The target is a bacterial DsrE family protein.

Target sequence: MDGQHLHILWTNADPVVFDKMVLMYAVNSLVRGWWEKVTVILWGETSRLAAADPAVKERIVLAMEQGVKFSACITCAKELGVEQALRDMGLEVISWGPPLTELLKTRAPLLTV

Starting nanobody, numbered sequentially along the chain: EVQLVESGGGVVQPGRSLRLSCAASGFTLSEYAMHWVRQAPGKGLEWIGNIRRRGITNYNPSLKSLVTISRDDSTNTLYLQMNSLRAEDTAIYYCARFETFDLKLAYWGKGTLVTVSS

Computed backbone of the complex, before any changes:
């Protein structure tokens, strides 16, 4: 269990929310050393946004270059038809039900946007 | 004024190693994410990796077994160690500083040329 690992559950698919809050905090907090690890979880419409919007894709790649991990829920990605597109971008695509449950039960650092 | 000066390039034989330097002035290297990027002749920019606070490094997955990024805080100098050089590693190598407020590489050196003779 790593108390210096922030998870951001990113469900709000507004591109401005992504760029000005999620991306800005995830990258800055990691680069400035406020967190040792930052994982952004895509679940819901954000998986479609990431797969379809070229500007969002580019910003995700930039964040991954800084060390931010992006990981999408596989069930959602399959239902939206974007699983392969997300994997092609370099995102992890896994079942997030059990890991999210564990984060919640252990009160791990989790921010929902 | 922020300045970045790369050095250590030149002609090397395939299979050899080379260490590039990037001397920084006008800011403290260890407070920023510092990146190495290269451009092979006729190609686009290729990101190599970075080093940020507390010495944490991230690498392009296709290069991670061949390169190591480090820095010396006492001399404010960034390094790129390249091993097992191949002809395809011929490129101009740049160091650059990452800006967190606009999330881009805003300050670049002029680059140093590495030529790997095959």
């Amino acid at each position: 269990m790593d108390g210096q690992h922030l998870h951001i559950l990113w469900t709000n698919a507004d591109p401005v929310v992504f760029d000005k809050m999620v991306l800005m905090y995830a990258v800055n907090s990691l680069v400035r050393g406020w967190w040792e690890k930052v994982t952004v979880i895509l679940w819901g419409e954000t998986s479609r946004l990431a797969a379809a919007d070229p500007a969002v894709k580019e910003r995700i790649v930039l964040a991954m270059e800084q060390g931010v991990k992006f990981s999408a829920c596989i069930t959602c990605a399959k239902e939206l038809g974007v699983e392969q597109a997300l994997r092609d971008m370099g995102l992890e695509v896994i079942s997030w039900g059990p890991p999210l449950t564990e984060l919640l039960k252990t009160r791990a650092p989790l921010l929902t946007v | 004024e922020v300045q970045l000066v790369e050095s250590g390039g030149g002609v090397v034989q395939p299979g050899r190693s080379l260490r590039l330097s990037c001397a920084a002035s006008g800011f403290t290297l260890s407070e920023y994410a510092m990146h190495w990027v290269r451009q092979a002749p006729g190609k686009g920019l290729e990101w190599i990796g970075n080093i940020r606070r507390r010495g944490i490094t991230n690498y392009n997955p296709s290069l991670k077994s061949l390169v190591t990024i480090s820095r010396d805080d006492s001399t404010n100098t960034l390094y790129l160690q390249m091993n097992s050089l191949r002809a395809e590693d011929t490129a101009i190598y740049y160091c650059a500083r990452f800006e967190t407020f606009d999330l881009k590489l805003a300050y670049w050196g002029k680059g140093t040329l590495v030529t790997v003779s095959s």

All structures and binding changes described here come from computational predictions for each variant, not from measurements.

Trial 1 makes Y32D/D102T in the starting design, and the variant is predicted to bind more weakly. Binder Y32 in CDR1 has no consistent contact with the target, and D102 in CDR3 only grazes target R59. The variant cannot be placed reliably on the target, and such marginal contacts do not explain the loss. The starting design remains the current lead.

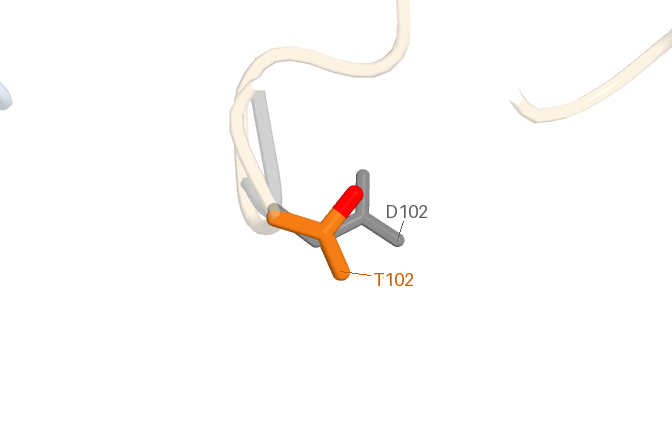
D102T, with no target residue near enough to draw; close-ups show the old side chain in gray, the new one in orange and target residues in blue. Only one of the repeated predictions is pictured each time, with dashes for its possible hydrogen bonds; the discussion ignores those that don't recur across predictions.

Trial 2, F101D/L103I/K104R in CDR3, comes out ahead in the prediction. Where F101 only brushes target M24, D101 forms a salt bridge with target R32. I103 keeps the leucine's contacts with target L23, M24, V27 and R59, adds L62, and hydrogen bonds to R59 through its backbone. R104 just reaches target L62. The charge pair and the fit against a largely hydrophobic helical surface are both plausible contributors. All three mutations are carried forward.

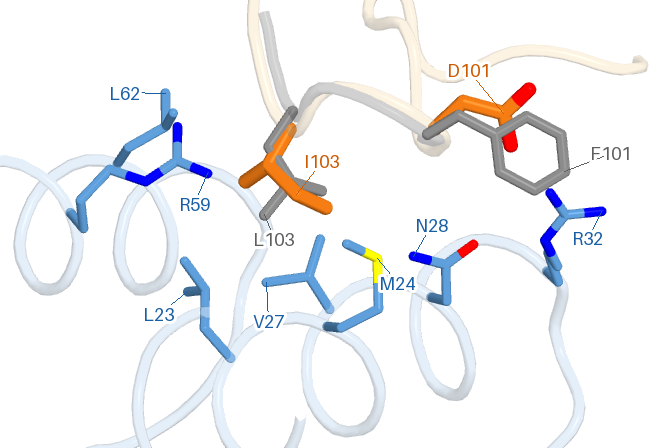
L103I and F101D with target L23, M24, V27, R32, R59 and L62.

Trial 3 introduces R52E/I103D/R104M and is predicted to bind far worse than the current lead. In the lead, CDR2 residue R52 lies against target L30 and hydrogen bonds to its backbone, while I103 covers the patch around target L23 and V27. No dependable binding mode emerges for the variant. Glutamate cannot replace arginine as a hydrogen bond donor, and aspartate is costly to bury against nonpolar side chains, so either could be responsible.

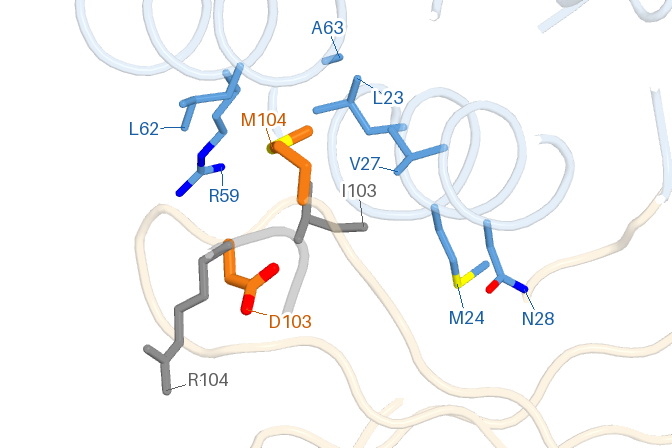
I103D and R104M with target L23, M24, V27, R59 and L62.

In trial 4, the single CDR1 mutation A33S is predicted to bind more tightly. Alanine makes only glancing contact with target V31 and Q66, whereas serine hydrogen bonds to Q66. A hydroxyl adds little bulk and suits a neighboring amide, which probably accounts for the gain, even though binder N50 loses its hydrogen bond to the backbone of target E65. S33 joins the current lead.

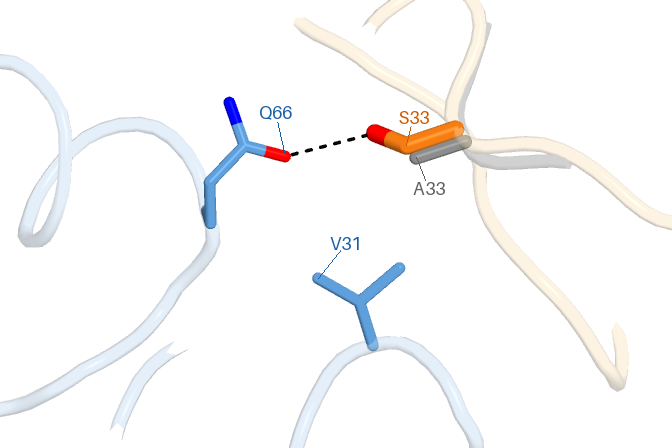
A33S beside target V31 and Q66.

Trial 5, D101G/D102T/I103L, comes out behind in the prediction. Glycine at 101 gives up the salt bridge with target R32, and T102 lacks the backbone hydrogen bond that D102 now makes to target R59. L103 still covers the hydrophobic patch, but binder R104 ends up near the similarly charged R59. The lost polar contacts, perhaps with a more flexible CDR3, are a likely cause. The lead is unchanged.

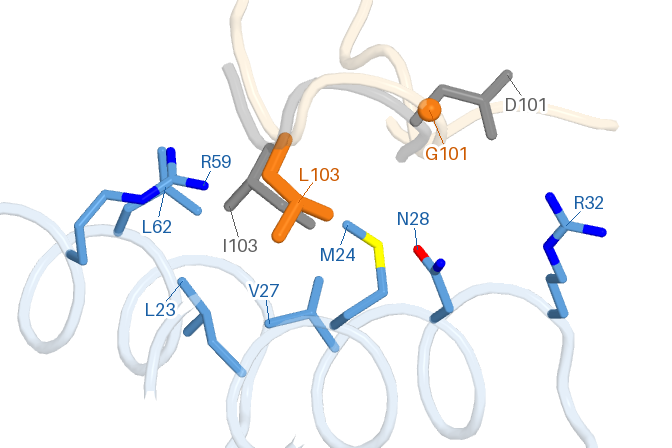
I103L and D101G with target L23, M24, V27, R32 and R59.

With S33T, trial 6 is predicted to bind much more weakly. Threonine retains a hydroxyl like the one serine offers to target Q66, yet the variant has no well-defined position on the target. Since this is the only mutation, the added methyl group is the natural suspect: there may be no room for a branched side chain at this spot in CDR1. Serine stays.

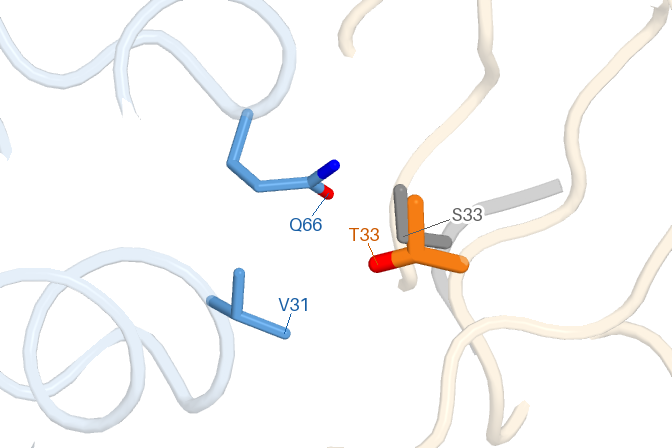
S33T beside target V31 and Q66.

Trial 7 tests F98I alone, which falls far behind the current lead in the prediction. In the lead, the ring of F98 in CDR3 rests against target V27 and Q66. Isoleucine is also hydrophobic but is shorter and branches near the backbone, so in this sequence it may fill the space poorly. The modelled complex is too uncertain to confirm that, and the lead keeps F98.

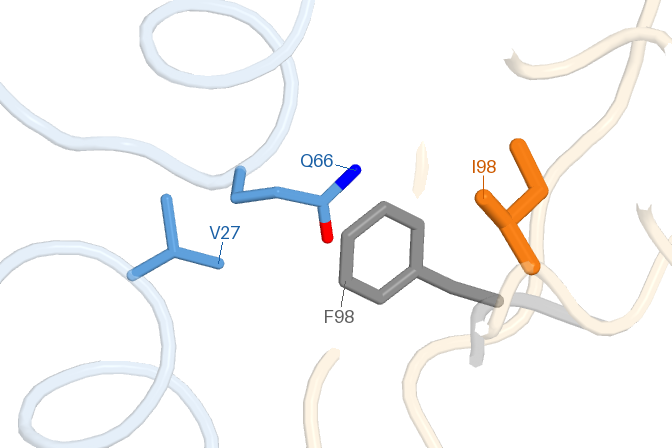
F98I, laid onto the earlier design's pose, with target V27 and Q66.

Trial 8 combines S33L/T100S and is predicted to bind far worse. Leucine cannot form serine's hydrogen bond with target Q66 and is considerably larger. T100 in CDR3 hydrogen bonds to target N28 and R32 and sits against V31; serine keeps the hydroxyl but loses the methyl group. With no trustworthy structure for the variant, the effects cannot be separated, though trial 6 suggests that position 33 could be enough.

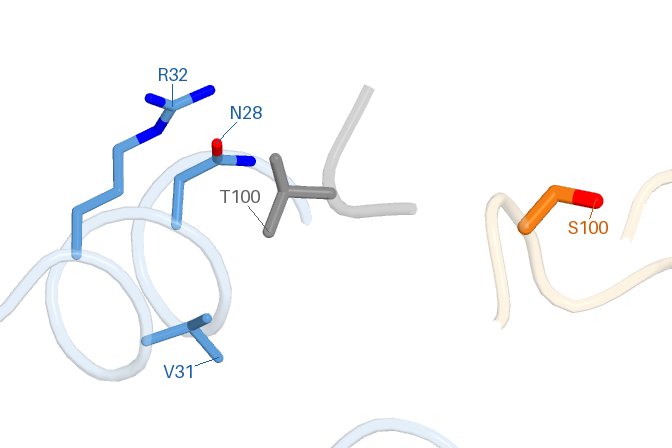
T100S, laid onto the earlier design's pose, with target N28, V31 and R32.

In trial 9, N50Y/N58E/T100W is predicted to bind much more weakly. The two CDR2 asparagines lightly touch target E65 and Q66 in the lead. Tyrosine adds bulk there, glutamate brings a negative charge near E65, and tryptophan removes the small hydroxyl side chain beside target N28 and R32. Any of these could explain why the variant finds no clear placement, and none is kept.

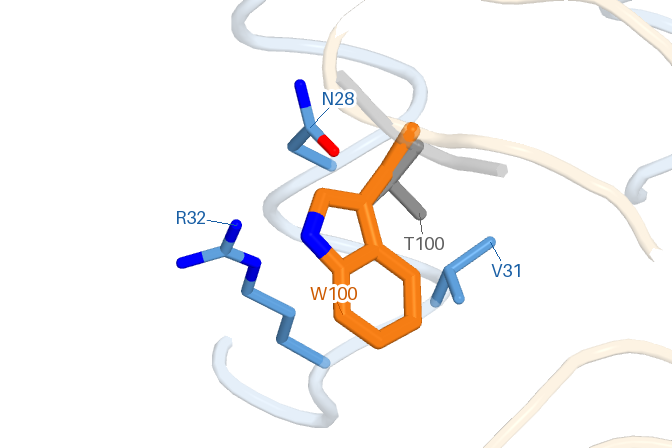
T100W with target N28, V31 and R32.

Trial 10, R54Y/D102N/I103L, comes out behind in the prediction. In CDR2, a light contact between R54 and target E36 gives way to an equally light one between tyrosine and target G33. Position 102 loses its backbone hydrogen bond to target R59. L103 keeps its own bond to R59 but trades side-chain contact with that residue for target M24. Binder F98 gains contact with target V31 and L62, apparently too little to offset the looser hold on R59 or the missing charge near E36.

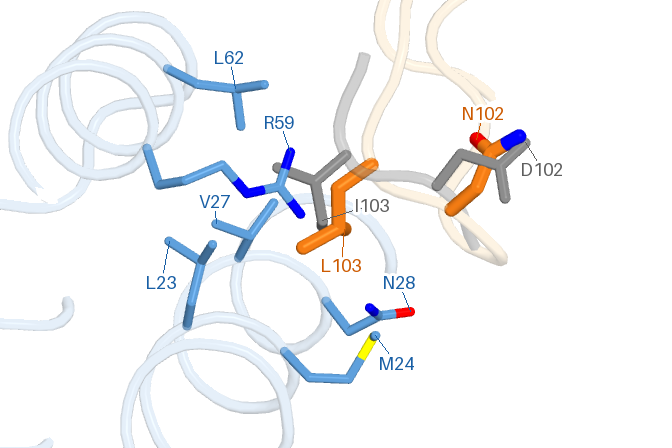
I103L and D102N with target L23, M24, V27, R59 and L62.

Trial 11 restores two starting residues with D101F/I103L and is predicted to bind worse. F101 merely skims target M24 instead of pairing with R32, and binder D102 loses its backbone hydrogen bond to target R59. Leucine retains the isoleucine's contacts and adds M24, so the polar losses look like the better explanation. Because R104 is still present, the result supports keeping D101, I103 or both in this lead.

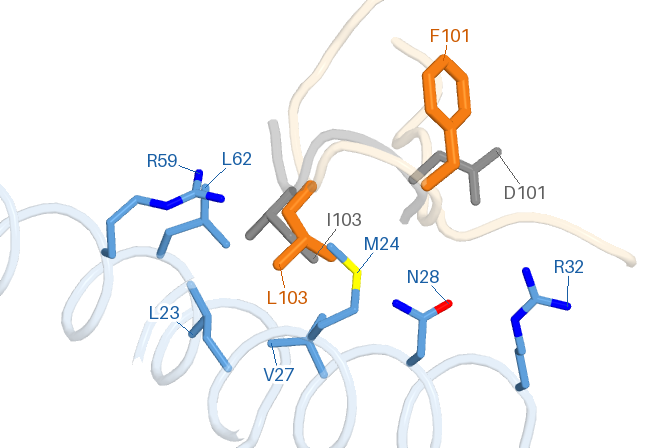
I103L and D101F with target L23, M24, V27, R32 and R59.

For trial 12, S33N/R52L/D101E, the prediction is much weaker binding. Each mutation alters a polar contact of the lead: S33 with target Q66, R52 with the backbone of target L30, and D101 with target R32. Asparagine may be too large at 33, a leucine side chain cannot hydrogen bond, and glutamate holds its charge farther out. These remain possibilities, as the variant's binding geometry is unresolved.

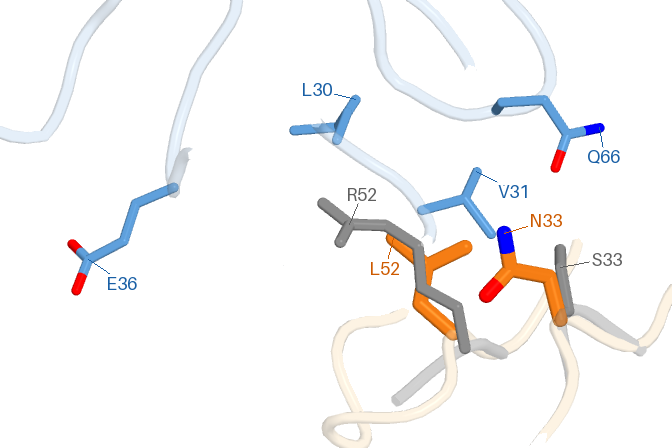
R52L and S33N, laid onto the earlier design's pose, with target L30, V31, E36 and Q66.

Trial 13 makes N50K/R52L/T100S and lands far behind in the prediction. Lysine at 50 could in principle pair with target E65, but no reliable complex shows it doing so. Meanwhile R52L removes the donor to the backbone of target L30, and T100S may weaken the contact with target V31. Every variant lacking R52 so far fares poorly, although always alongside other mutations.

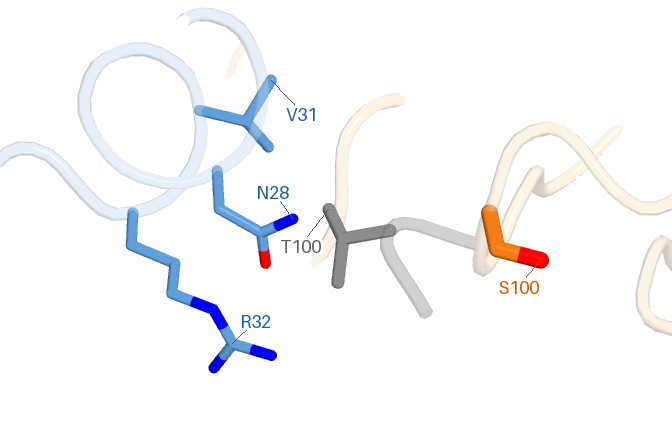
T100S, laid onto the earlier design's pose, near target N28, V31 and R32.

Trial 14, H35Q/G55A, is predicted to bind better. Glutamine at 35 in CDR1 hydrogen bonds to target Q66, as histidine does, while position 55 in CDR2 has no lasting target contact with either residue. Binder F98 also picks up target L62. The more flexible amide might meet Q66 at a better angle, or alanine might stiffen the loop, but the contacts do little to explain the gain. Both mutations enter the current lead.

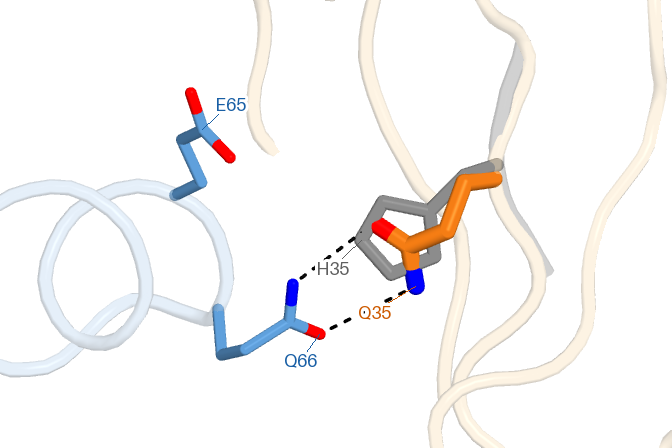
H35Q beside target E65 and Q66.

Trial 15 changes CDR3 with F98I/E99D/D102T and comes out ahead in the prediction. I98 stays against target Q66 but no longer reaches V27 or L62. D99, like E99, has no stable target contact, and T102 makes a backbone hydrogen bond to target R59, which D102 only grazes in the preceding lead. Elsewhere, binder R53 gains a hydrogen bond to the backbone of target V31, and R104 settles against R59 despite their like charges. D101 loses its salt bridge with target R32, and T100 and I103 lose side-chain packing with target V31 and R59, respectively.

This mixed exchange offers no single cause. F98I alone is strongly disfavored in trial 7, so its effect appears to depend on its neighbors, whether the accompanying mutations or those from trial 14. All three mutations are carried forward.

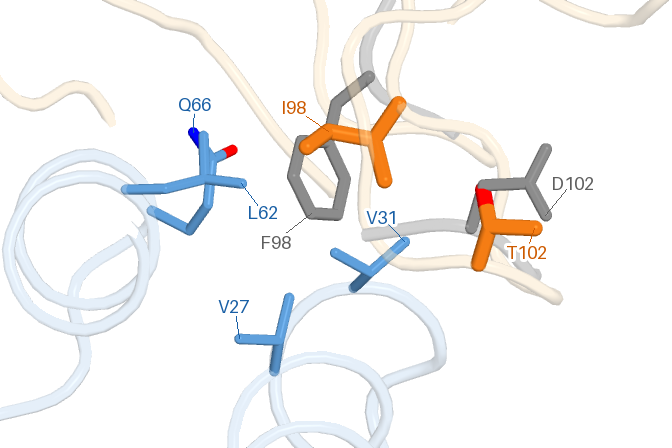
F98I and D102T with target V27, V31, L62 and Q66.

In trial 16, R53E/R54H/I103Q is predicted to bind far more weakly. In the current lead, R53 hydrogen bonds to the backbone of target V31 and R32, and R54 forms a salt bridge with target E36. Glutamate and a mostly neutral histidine are poor substitutes in those roles, while glutamine brings a polar amide to target L23 and V27. The variant has no convincing docked arrangement, plausibly because CDR2 and CDR3 are both disturbed.

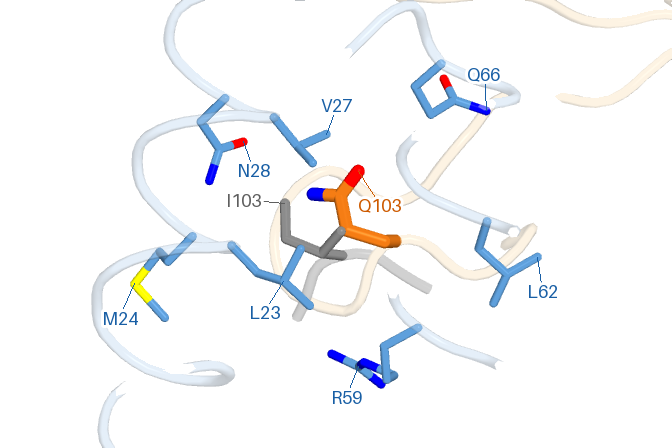
I103Q with target L23, M24, V27, R59 and L62.

Trial 17, Q35H/I98F/T102Y, is predicted to bind much worse. The mutated positions show little harm: H35 still hydrogen bonds to target Q66, F98 regains target V27 and L62, and Y102 keeps the backbone bond to target R59. The losses appear in CDR2, where hydrogen bonds disappear from N50 to target Q66, from R52 to the Q66 backbone, and from R53 to the backbone of target V31. The larger side chains may shift how the whole nanobody sits. The lead is retained.

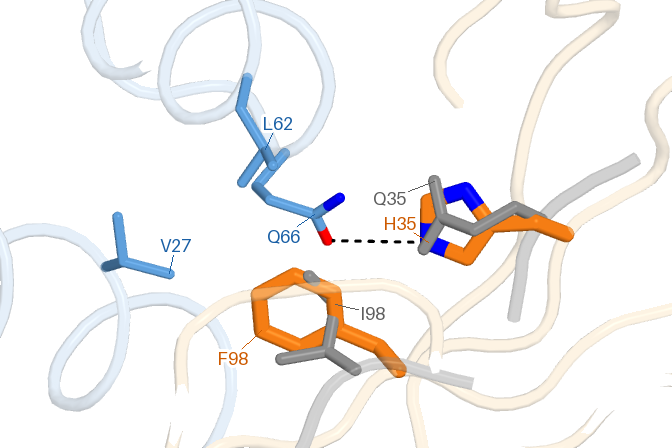
I98F and Q35H with target V27, L62 and Q66.

Trial 18 introduces S33A/R54G/I103M and comes out far behind in the prediction. A33 touches target V31 but cannot hydrogen bond to Q66, and G54 abandons the salt bridge with target E36. M103 spreads onto target R59 and L62 while losing the backbone bond to R59. Binder T100 gains contacts with target V27, N28 and V31 but loses its bond to R32, and R104 no longer rests on R59. The extra nonpolar contact seems unable to replace the lost polar interactions.

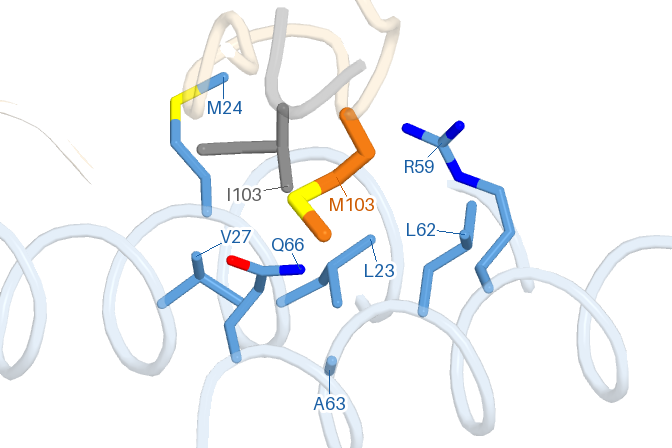
I103M with target L23, V27, R59 and L62.

Trial 19, the single mutation R104W, is predicted to bind more weakly. Arginine lies against target R59, an apparently unfavorable pairing of positive charges. Tryptophan removes that pairing and contacts target E58, R59 and L62, so the contacts do not account for the result. A flexible, well-solvated side chain may simply suit this CDR3 position better than a large ring. R104 stays.

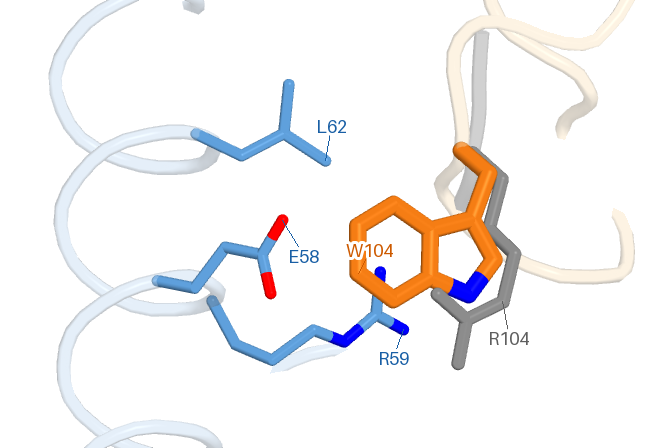
R104W with target E58, R59 and L62.

The best design overall is the lead from trial 15, carrying A33S/H35Q/G55A/F98I/E99D/F101D/D102T/L103I/K104R. It is predicted to bind far more tightly than the starting nanobody, and its interface is modelled with confidence.

Final sequence: EVQLVESGGGVVQPGRSLRLSCAASGFTLSEYSMQWVRQAPGKGLEWIGNIRRRAITNYNPSLKSLVTISRDDSTNTLYLQMNSLRAEDTAIYYCARIDTDTIRLAYWGKGTLVTVSS

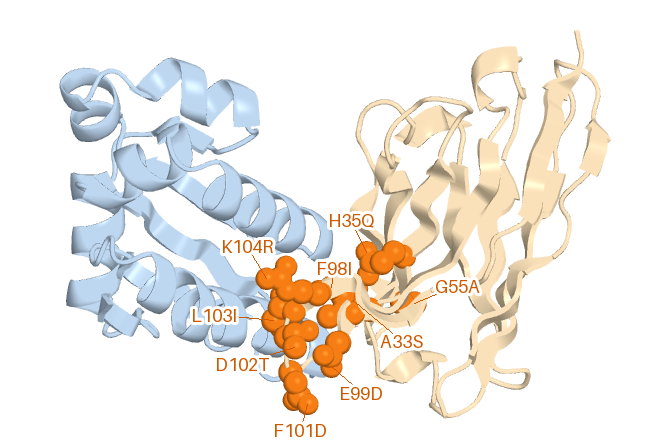
The whole final complex, with the target in pale blue, the binder in pale orange and side chains that differ from the start as orange spheres.

Against this target, the predictions favor a binder that surrounds target Q66 with hydrogen bonding partners, here S33, Q35 and N50, with I98 alongside and framework W47 against target E65. Position 33 has the clearest evidence: serine comes out ahead of alanine, and even threonine falls far behind. In CDR2, the favored designs keep arginines at 52 and 53 to bond with the target backbone, and at 54 to pair with target E36, although these are only tested in combinations.

In CDR3, the predictions favor threonine at 100 beside target N28 and R32, a hydrophobic isoleucine at 103 on target L23 and V27, and a loop shape that lets the backbone at 102 and 103 bond to target R59. Aspartate is retained at 101, though its salt bridge is absent from the final model. I98 and T102 come out ahead only together with D99, in a lead that already has Q35 and A55, so they are best treated as a set.

The predictions argue against branching or bulk at 33, removing the CDR2 arginines, polar or charged side chains at 103, and tryptophan at 104. They also disfavor extra hydrophobic contact when it comes at the cost of the hydrogen bonds made by CDR1 and CDR2.